Editing an antibody against an OmpR/PhoB-type domain

The target is a bacterial protein containing an OmpR/PhoB-type domain, and the binder is an antibody Fv with a heavy chain (HC) and a light chain (LC). Every structure here, like every gain, loss or tie in binding, is a computational estimate rather than a measurement.

Target: MNYKGPAVDVEETTGRLWRFSDYEFDELRRELRTKGKPVELESKPLEILLQLLLHAGEVVTKEELLESVWPDVMVVDGSLATAVSKLRKAMGDEDHPAVVTVPRVGYRLAVPVYCKSVAALPARN

Starting design: VH: EVQLVESGGGLVQPGGSLRLSCAASGYTFSYDLMNWVRQAPGKGLEWVGDILINKGNTNYNQNFKDRFTISRDKSKNTAYLQMNSLRAEDTAVYYCAREPLNSPGNPSFLYWGQGTLVTVSS VL: DIQMTQSPSSLSASVGDRVTITCRASESVYYDGINYLNWFQQKPGKAPKLLIYSGSNLESGVPSRFSGSGSGTDFTLTISSLQPEDFATYYCHQTGFDGTAFGQGTKVEIK

Modelled complex:
Amino acid sequence: MNYKGPAVDVEETTGRLWRFSDYEFDELRRELRTKGKPVELESKPLEILLQLLLHAGEVVTKEELLESVWPDVMVVDGSLATAVSKLRKAMGDEDHPAVVTVPRVGYRLAVPVYCKSVAALPARN
Amino acid sequence: EVQLVESGGGLVQPGGSLRLSCAASGYTFSYDLMNWVRQAPGKGLEWVGDILINKGNTNYNQNFKDRFTISRDKSKNTAYLQMNSLRAEDTAVYYCAREPLNSPGNPSFLYWGQGTLVTVSS
Amino acid sequence: DIQMTQSPSSLSASVGDRVTITCRASESVYYDGINYLNWFQQKPGKAPKLLIYSGSNLESGVPSRFSGSGSGTDFTLTISSLQPEDFATYYCHQTGFDGTAFGQGTKVEIK
Repeated sequence: MNYKGPAVDVEETTGRLWRFSDYEFDELRRELRTKGKPVELESKPLEILLQLLLHAGEVVTKEELLESVWPDVMVVDGSLATAVSKLRKAMGDEDHPAVVTVPRVGYRLAVPVYCKSVAALPARN
Repeated sequence: EVQLVESGGGLVQPGGSLRLSCAASGYTFSYDLMNWVRQAPGKGLEWVGDILINKGNTNYNQNFKDRFTISRDKSKNTAYLQMNSLRAEDTAVYYCAREPLNSPGNPSFLYWGQGTLVTVSS
Repeated sequence: DIQMTQSPSSLSASVGDRVTITCRASESVYYDGINYLNWFQQKPGKAPKLLIYSGSNLESGVPSRFSGSGSGTDFTLTISSLQPEDFATYYCHQTGFDGTAFGQGTKVEIK
């Protein structure tokens, strides 16, 4: 299968709405919702979730997550593990079926993910 | 059928270099760690390092990090072990072993190559 | 780095004996409900063969006289009735959070 859809230069004027399991993630607002209700979550766990969504089904390495989420800081793996734990708790991912640890390597979002571009059109009439 | 074949071993003098290859066949999944494991004559198994085939990230046993480099050619489904500044104690059979990154509860390290002998002697 | 210590380093046994080999990890290898601990058998001139994965799961085709037990840091491989083909070297192996390592090996020899 070689279809990737049209190449679209999607920048600040559009966001992506991500759906997986019973969750929706609004990329522009950095908001996670389940069954219409907001989920409280700190910014670092939310950034981790975005990276996992961007690479859904693939392993995202610890190094990639550290560079993306903590770009200018020396952090130990404990910081990443703590943020992933908070993400899992917020998602009710108690047995880790959605956010899977891959020892020595990183993490993977192991559920089907759907995404669409959502125009951020706040009334350009 | 999954198969791993190491090659590139041989006799080399101390201070020399060799590059070993581990060619994989019989599967198309690219989300594997390929591991290098060595065994000196009469000794136990020693992990050298690994590489994530699809992304190229590596992990090393610290004893080897300065002298050994692991790389891959994803198009050939092949991992490499570049060994530099070889010493007599690096004499060993070098194996590669596949570690799939699918389900955590499934077996890994089921598939090993036959090994390739590296002899470092003057 | 997690260090793996096997005991004993070697043992002599007769056909029919019960053999027990222990493996201790310097840190827990238990993550997300799984013990990341394997047991291998190796005969001279051959690559290692997987016997037990996830601490206690018997690999397909491995005789039921082999069993693995333990959790966290302490693991045991048991051969309930040693057979002639079981004289080999056995290794524990962990794929823990920050690295991977093998135990030193346990050579099982005929008495």

Numbering runs sequentially along each chain, and antibody residues carry HC or LC. The starting design sits over the target's Pro103–Arg104 loop and neighbouring strands. HC Asp50 and HC Glu99 form salt bridges with target Arg104, while HC Leu33, HC Leu101 and LC Tyr36 cover the nonpolar residues beside it. Further out, HC Lys55 pairs with target Glu64, LC Asp32 with target Arg88, and LC Asp98 with target Lys62.

Step 1. Problem: LC Asp32 pairs with target Arg88 and hydrogen-bonds to target Thr101, while LC Gly96 grazes target Pro103 and Arg104. Is the LC D32S, LC G96R variant predicted to be a poorer binder than the start?

Solution: Yes, a poorer one, so the start remains the running best. No reliable pose emerges. Serine cannot keep the salt bridge, and the added arginine may repel target Arg104.

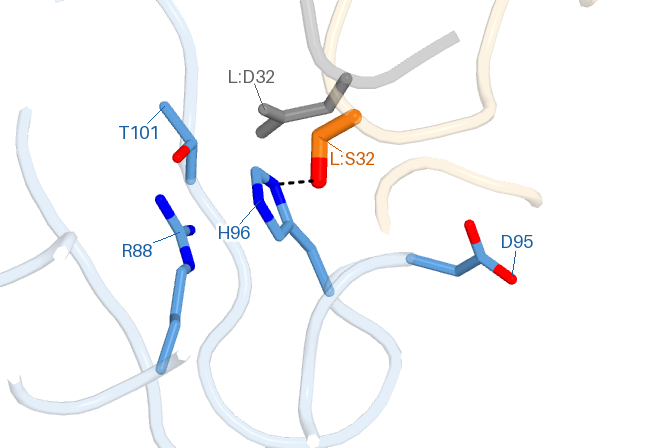
LC D32S near target Arg88 and Thr101, with the old side chain gray, the new one orange and target residues blue. These views use one predicted model apiece and draw its polar contacts as dashes; a bond that most other predictions lack is treated as absent in the text.

Step 2. Problem: HC Asn106, in CDR-H3, has no lasting contact with the target. Does HC N106P help or hurt predicted binding?

Solution: It helps, and becomes the running best. Proline makes no lasting contact either, and HC Pro104 leaves target Val100. The contacts do not explain the gain, though proline may stiffen the loop.

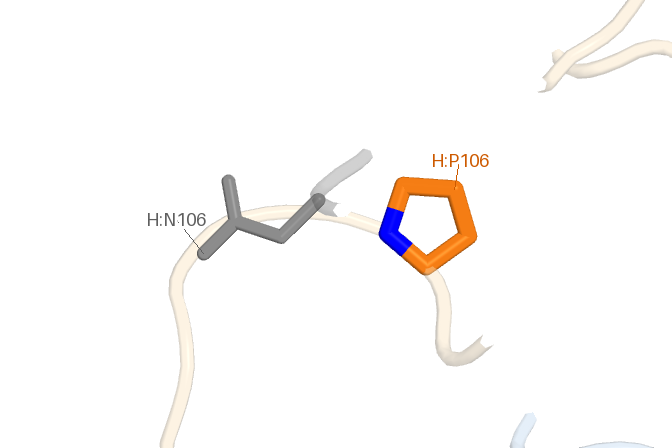
HC N106P, with the old binder laid onto the new pose and no target residue near enough to draw.

Step 3. Problem: HC Asn59 brushes target Arg104, and LC Thr100 packs against it. Classify HC N59L with LC T100D as enhancing, reducing or neutral for predicted affinity.

Solution: Strongly reducing, and both edits are dropped. The model finds no dependable pose. Another acid might seem to suit Arg104, but could crowd the acids already there.

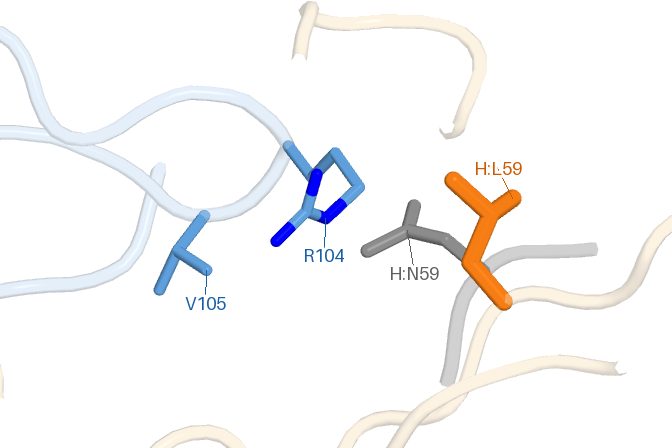
HC N59L beside target Arg104 and Val105.

Step 4. Problem: HC Pro107 and LC Thr95 both rest against target Pro103. Is the HC P107V, LC T95W version expected to bind better than the running best?

Solution: No, it is poorer and is set aside. Its placement is uncertain. Tryptophan may be too bulky here, or valine may loosen CDR-H3.

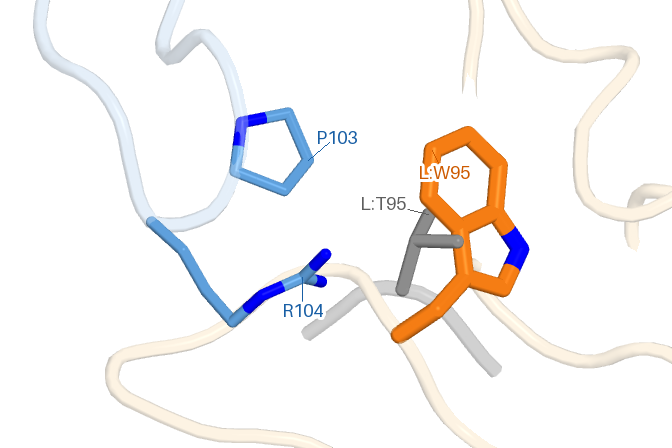
LC T95W beside target Pro103 and Arg104.

Step 5. Problem: HC Tyr31 now only skims target Glu58, and LC Thr95 lies against target Pro103. Explain what HC Y31E with LC T95Q does to modelled binding.

Solution: The pair enhances it, and both edits are kept. HC Glu31 lightly touches target Glu58 and Val59, while LC Gln95 still packs against Pro103. Such small contact changes neither explain the gain nor show which edit earns it.

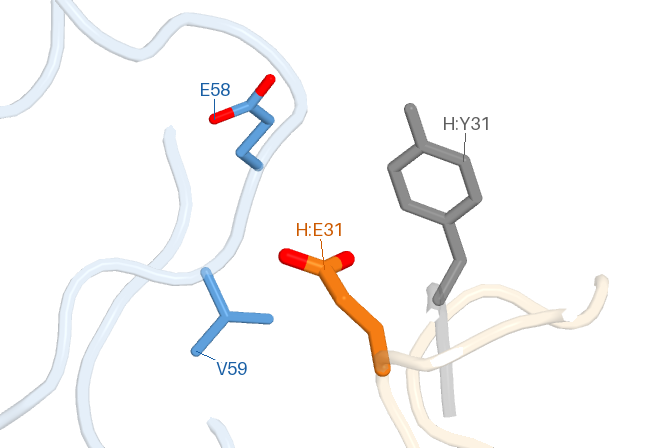
HC Y31E near target Glu58 and Val59.

Step 6. Problem: HC Leu33 packs against target Val105, and LC Thr100 against target Arg104. With HC L33N and LC T100S, is predicted binding increased, decreased or unchanged?

Solution: Decreased, so the running best stands. LC Ser100 keeps its contact, but HC Asn33 only grazes Arg104 and Val105. Despite gains elsewhere, including HC Leu52 against Val105, a polar amide probably covers that valine less well than leucine.

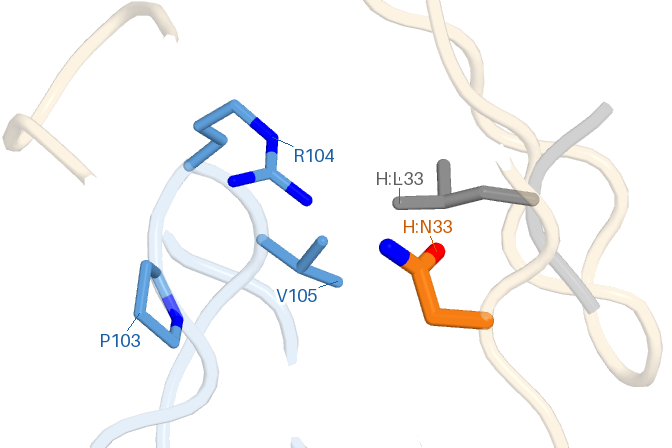
HC L33N near target Pro103, Arg104 and Val105.

Step 7. Problem: HC Asp50 forms a salt bridge with target Arg104. Is the HC D50N variant a poorer predicted binder than the running best?

Solution: Yes, far poorer, and it is discarded. The pose shifts, leaving HC Asn50 with a faint touch on target Val105. Arg104 also loses its bonds to HC Glu99 and HC Asn35. Since asparagine keeps roughly the same shape, the missing charge seems to undo the whole network.

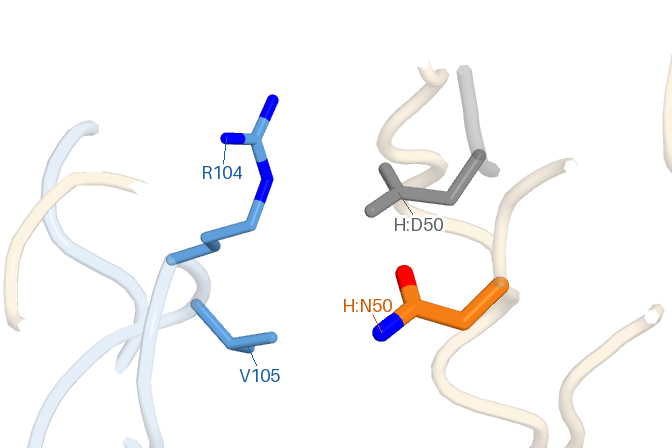
HC D50N near target Arg104 and Val105.

Step 8. Problem: HC Thr58 makes no regular target contact. LC Phe97 lies against target Thr101 and Tyr107, and its backbone hydrogen-bonds to that of target Arg104. Do HC T58I and LC F97L help or hurt in the model?

Solution: Neither, so the running best stays. HC Ile58 remains uninvolved, and LC Leu97 keeps the backbone bond without the ring's packing. With contacts elsewhere both gained and lost, the ring appears dispensable.

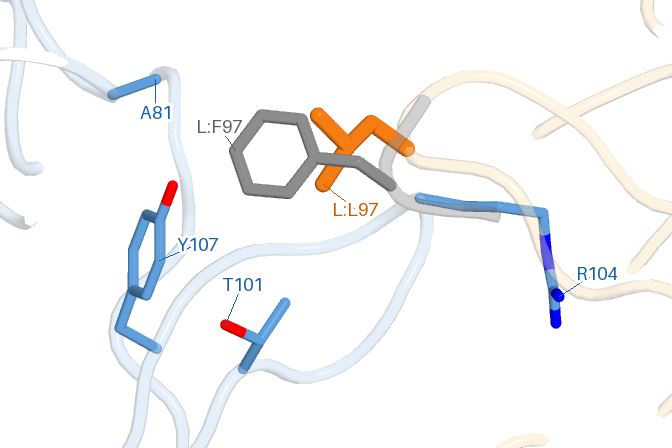
LC F97L near target Thr101, Arg104 and Tyr107.

Step 9. Problem: HC Asn59 now hydrogen-bonds to the backbone of target Arg104. LC Gly96 brushes target Pro103 and Arg104, and LC Asp98 brushes target Lys62 and Arg104. How would you classify the predicted effect on affinity of HC N59L, LC G96L and LC D98N together?

Solution: Affinity-reducing, and none is kept. HC Leu59 packs against Arg104 without the hydrogen bond, LC Leu96 grazes Arg104, and LC Asn98 grazes Lys62. HC Asn57 also loses its bond to target Glu63. The lost polar bonds and charge plausibly outweigh the added packing.

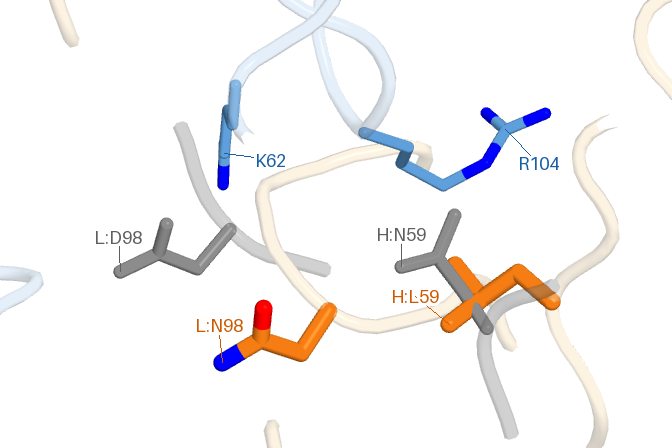
HC N59L and LC D98N near target Lys62 and Arg104.

Step 10. Problem: HC Glu99 pairs with target Arg104, LC Tyr31 rests on target Thr101, and LC Asp98 lightly meets target Lys62 and Arg104. Would you expect HC E99K, LC Y31D and LC D98A to make a better binder?

Solution: No, it is predicted to be much poorer and is dropped. No trustworthy pose is found. A lysine facing Arg104 is the likeliest cause, though the other edits may contribute.

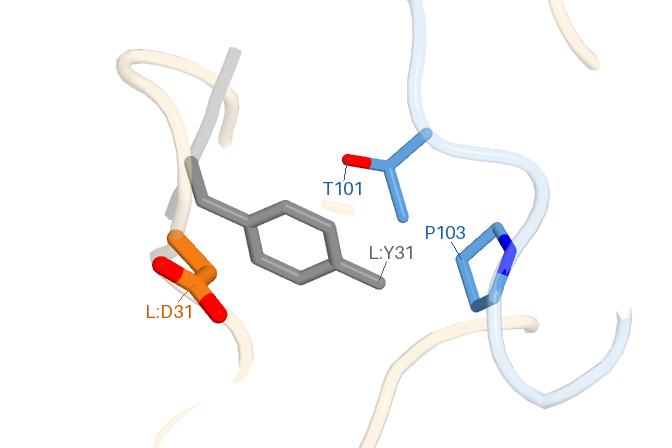
LC Y31D near target Thr101 and Pro103.

Step 11. Problem: HC Ile53 has no persistent target contact. LC Tyr36 packs against target Pro103 and hydrogen-bonds to the backbone of target Thr101. LC Phe97 touches target Thr101 and Tyr107 and bonds to the Arg104 backbone. What do HC I53T, LC Y36W and LC F97L do to computed binding?

Solution: They enhance it greatly, and all enter the running best. HC Thr53 stays out of contact, LC Trp36 keeps the Pro103 packing but not the hydrogen bond, and LC Leu97 keeps only its backbone bond. LC Tyr31 gains packing against Pro103, and LC Asp98 a salt bridge with target Lys62. Better aromatic cover of the proline may matter, but no edit is isolated.

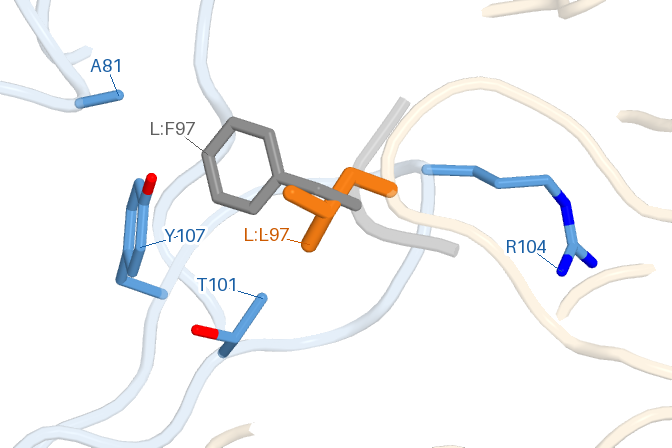
LC F97L near target Ala81, Thr101, Arg104 and Tyr107.

Step 12. Problem: HC Leu33 covers target Val105, HC Phe109 skims target Arg104, and LC Leu97 bonds to the Arg104 backbone. Classify predicted binding after HC L33Q, HC F109W and LC L97Q as increased, decreased or unchanged.

Solution: Sharply decreased, so the running best holds. HC Gln33 bonds to the backbone of target Pro103, LC Gln97 makes a backbone hydrogen bond with target Lys62, and HC Trp109 still just skims Arg104. The new bonds apparently cannot replace the Val105 packing, the Arg104 backbone bond and the lost grip of HC Glu31 on target Val59.

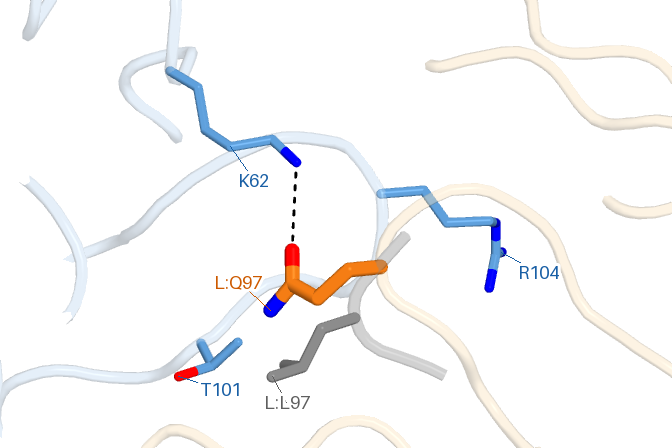
LC L97Q near target Lys62, Thr101 and Arg104.

Step 13. Problem: HC Asp50 holds the side chain of target Arg104, and LC Leu97 its backbone. Is the HC D50E, LC L97G variant predicted to bind more poorly than the running best?

Solution: Yes, much more poorly, and it is not kept. HC Glu50 retains the salt bridge, but LC Gly97 loses the backbone bond, and Arg104 parts from HC Asn35 and HC Trp47. The longer acid may displace the arginine, or glycine may make CDR-L3 too flexible.

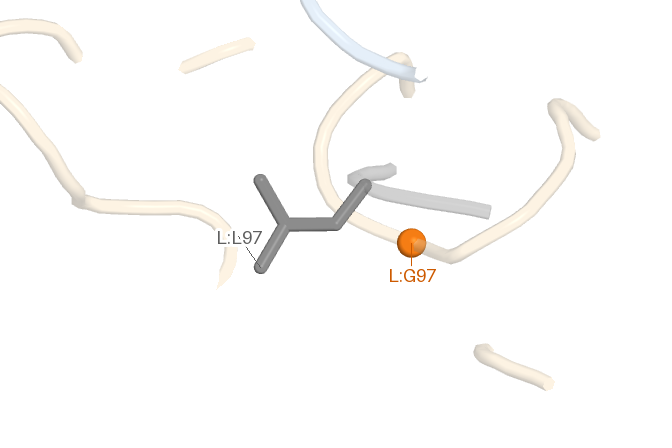
LC L97G, with the old binder laid onto the new pose and no target residue within drawing range.

Step 14. Problem: HC Asn57 hydrogen-bonds to target Glu63. HC Leu101 packs against target Val102 and makes a backbone hydrogen bond with target Arg108, and LC Leu97 bonds to the Arg104 backbone. Do HC N57R, HC L101W and LC L97W help or hurt predicted binding?

Solution: They hurt, and are dropped. HC Arg57 forms a salt bridge with Glu63, HC Trp101 spreads over target Val59, Val102 and Arg108, and LC Trp97 reaches target Lys62, Leu80 and Ala81. Yet the backbone bonds with Arg104 and Arg108 vanish, suggesting that bulk disturbs the close fit.

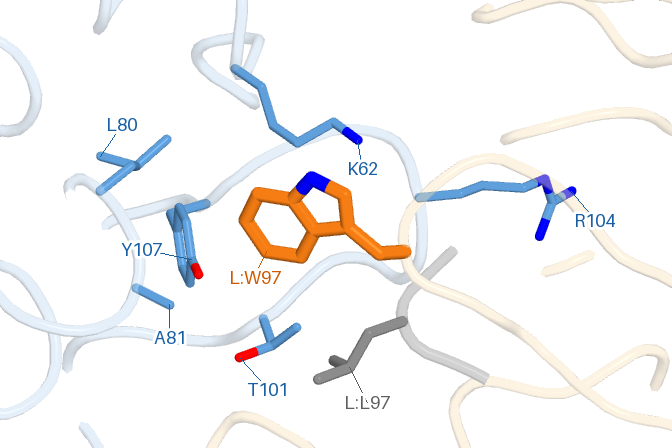
LC L97W near target Lys62, Leu80, Ala81 and Arg104.

Step 15. Problem: LC Asp32 pairs with target Arg88 and hydrogen-bonds to both the side chain and backbone of target Thr101. Is LC D32Y predicted to be affinity-enhancing, affinity-reducing or neutral?

Solution: Affinity-reducing, so the aspartate stays. LC Tyr32 merely packs against Arg88, and LC Tyr31 leaves target Pro103. Like serine in step 1, tyrosine lacks the negative charge this spot seems to need.

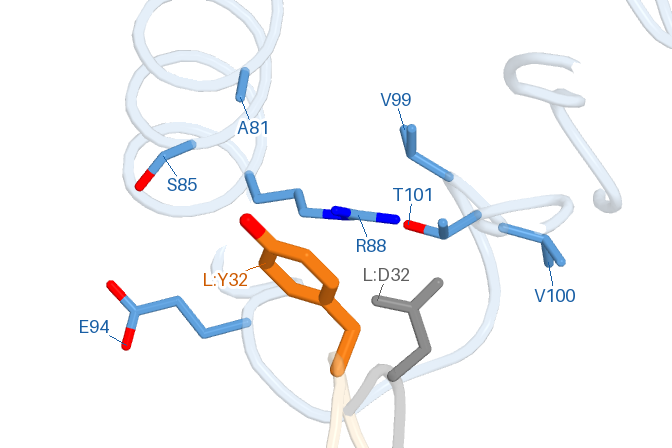
LC D32Y near target Arg88 and Thr101.

The overall best is the design from step 11, carrying HC Y31E, HC I53T, HC N106P, LC Y36W, LC T95Q and LC F97L. It is predicted to bind far better than the start, with a confidently modelled interface.

Final design: VH: EVQLVESGGGLVQPGGSLRLSCAASGYTFSEDLMNWVRQAPGKGLEWVGDILTNKGNTNYNQNFKDRFTISRDKSKNTAYLQMNSLRAEDTAVYYCAREPLNSPGPPSFLYWGQGTLVTVSS VL: DIQMTQSPSSLSASVGDRVTITCRASESVYYDGINWLNWFQQKPGKAPKLLIYSGSNLESGVPSRFSGSGSGTDFTLTISSLQPEDFATYYCHQQGLDGTAFGQGTKVEIK

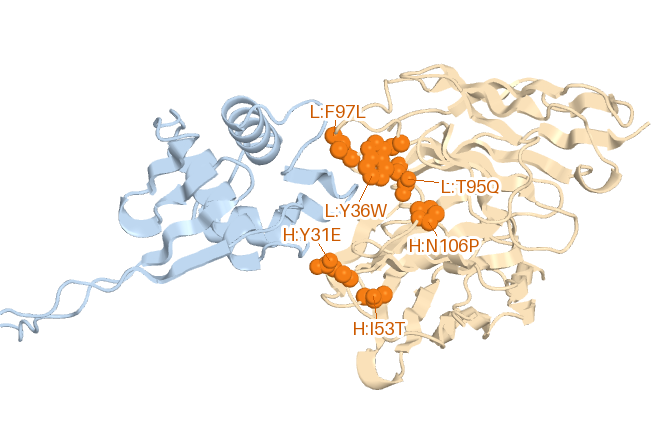
The whole final complex, with the target pale blue, the binder pale orange and side chains that differ from the start as orange spheres.

The predictions favor a binder built around target Arg104. Its side chain wants acids at HC Asp50 and HC Glu99, supported by HC Asn35, HC Trp47 and LC Thr100. Its backbone takes hydrogen bonds from HC Asn59 and LC position 97, where leucine or phenylalanine serves. Beside it, the favored design covers target Pro103 with the rings of LC Tyr31 and LC Trp36, and target Val102 and Val105 with leucines at HC 101, HC 33 and HC 52. At the rim, it matches LC Asp32 to target Arg88 and Thr101, LC Asp98 to target Lys62, and HC Lys55 to target Glu64. Proline is favored at HC 106, though it makes no lasting target contact.

The predictions disfavor removing the charge at HC 50 or LC 32. Less certainly, because these edits come in groups, they warn against reversing the charge at HC 99, lengthening the acid at HC 50, polar residues at HC 33, leucine at HC 59, large side chains at LC 96, and extra contacts gained at the cost of backbone hydrogen bonds.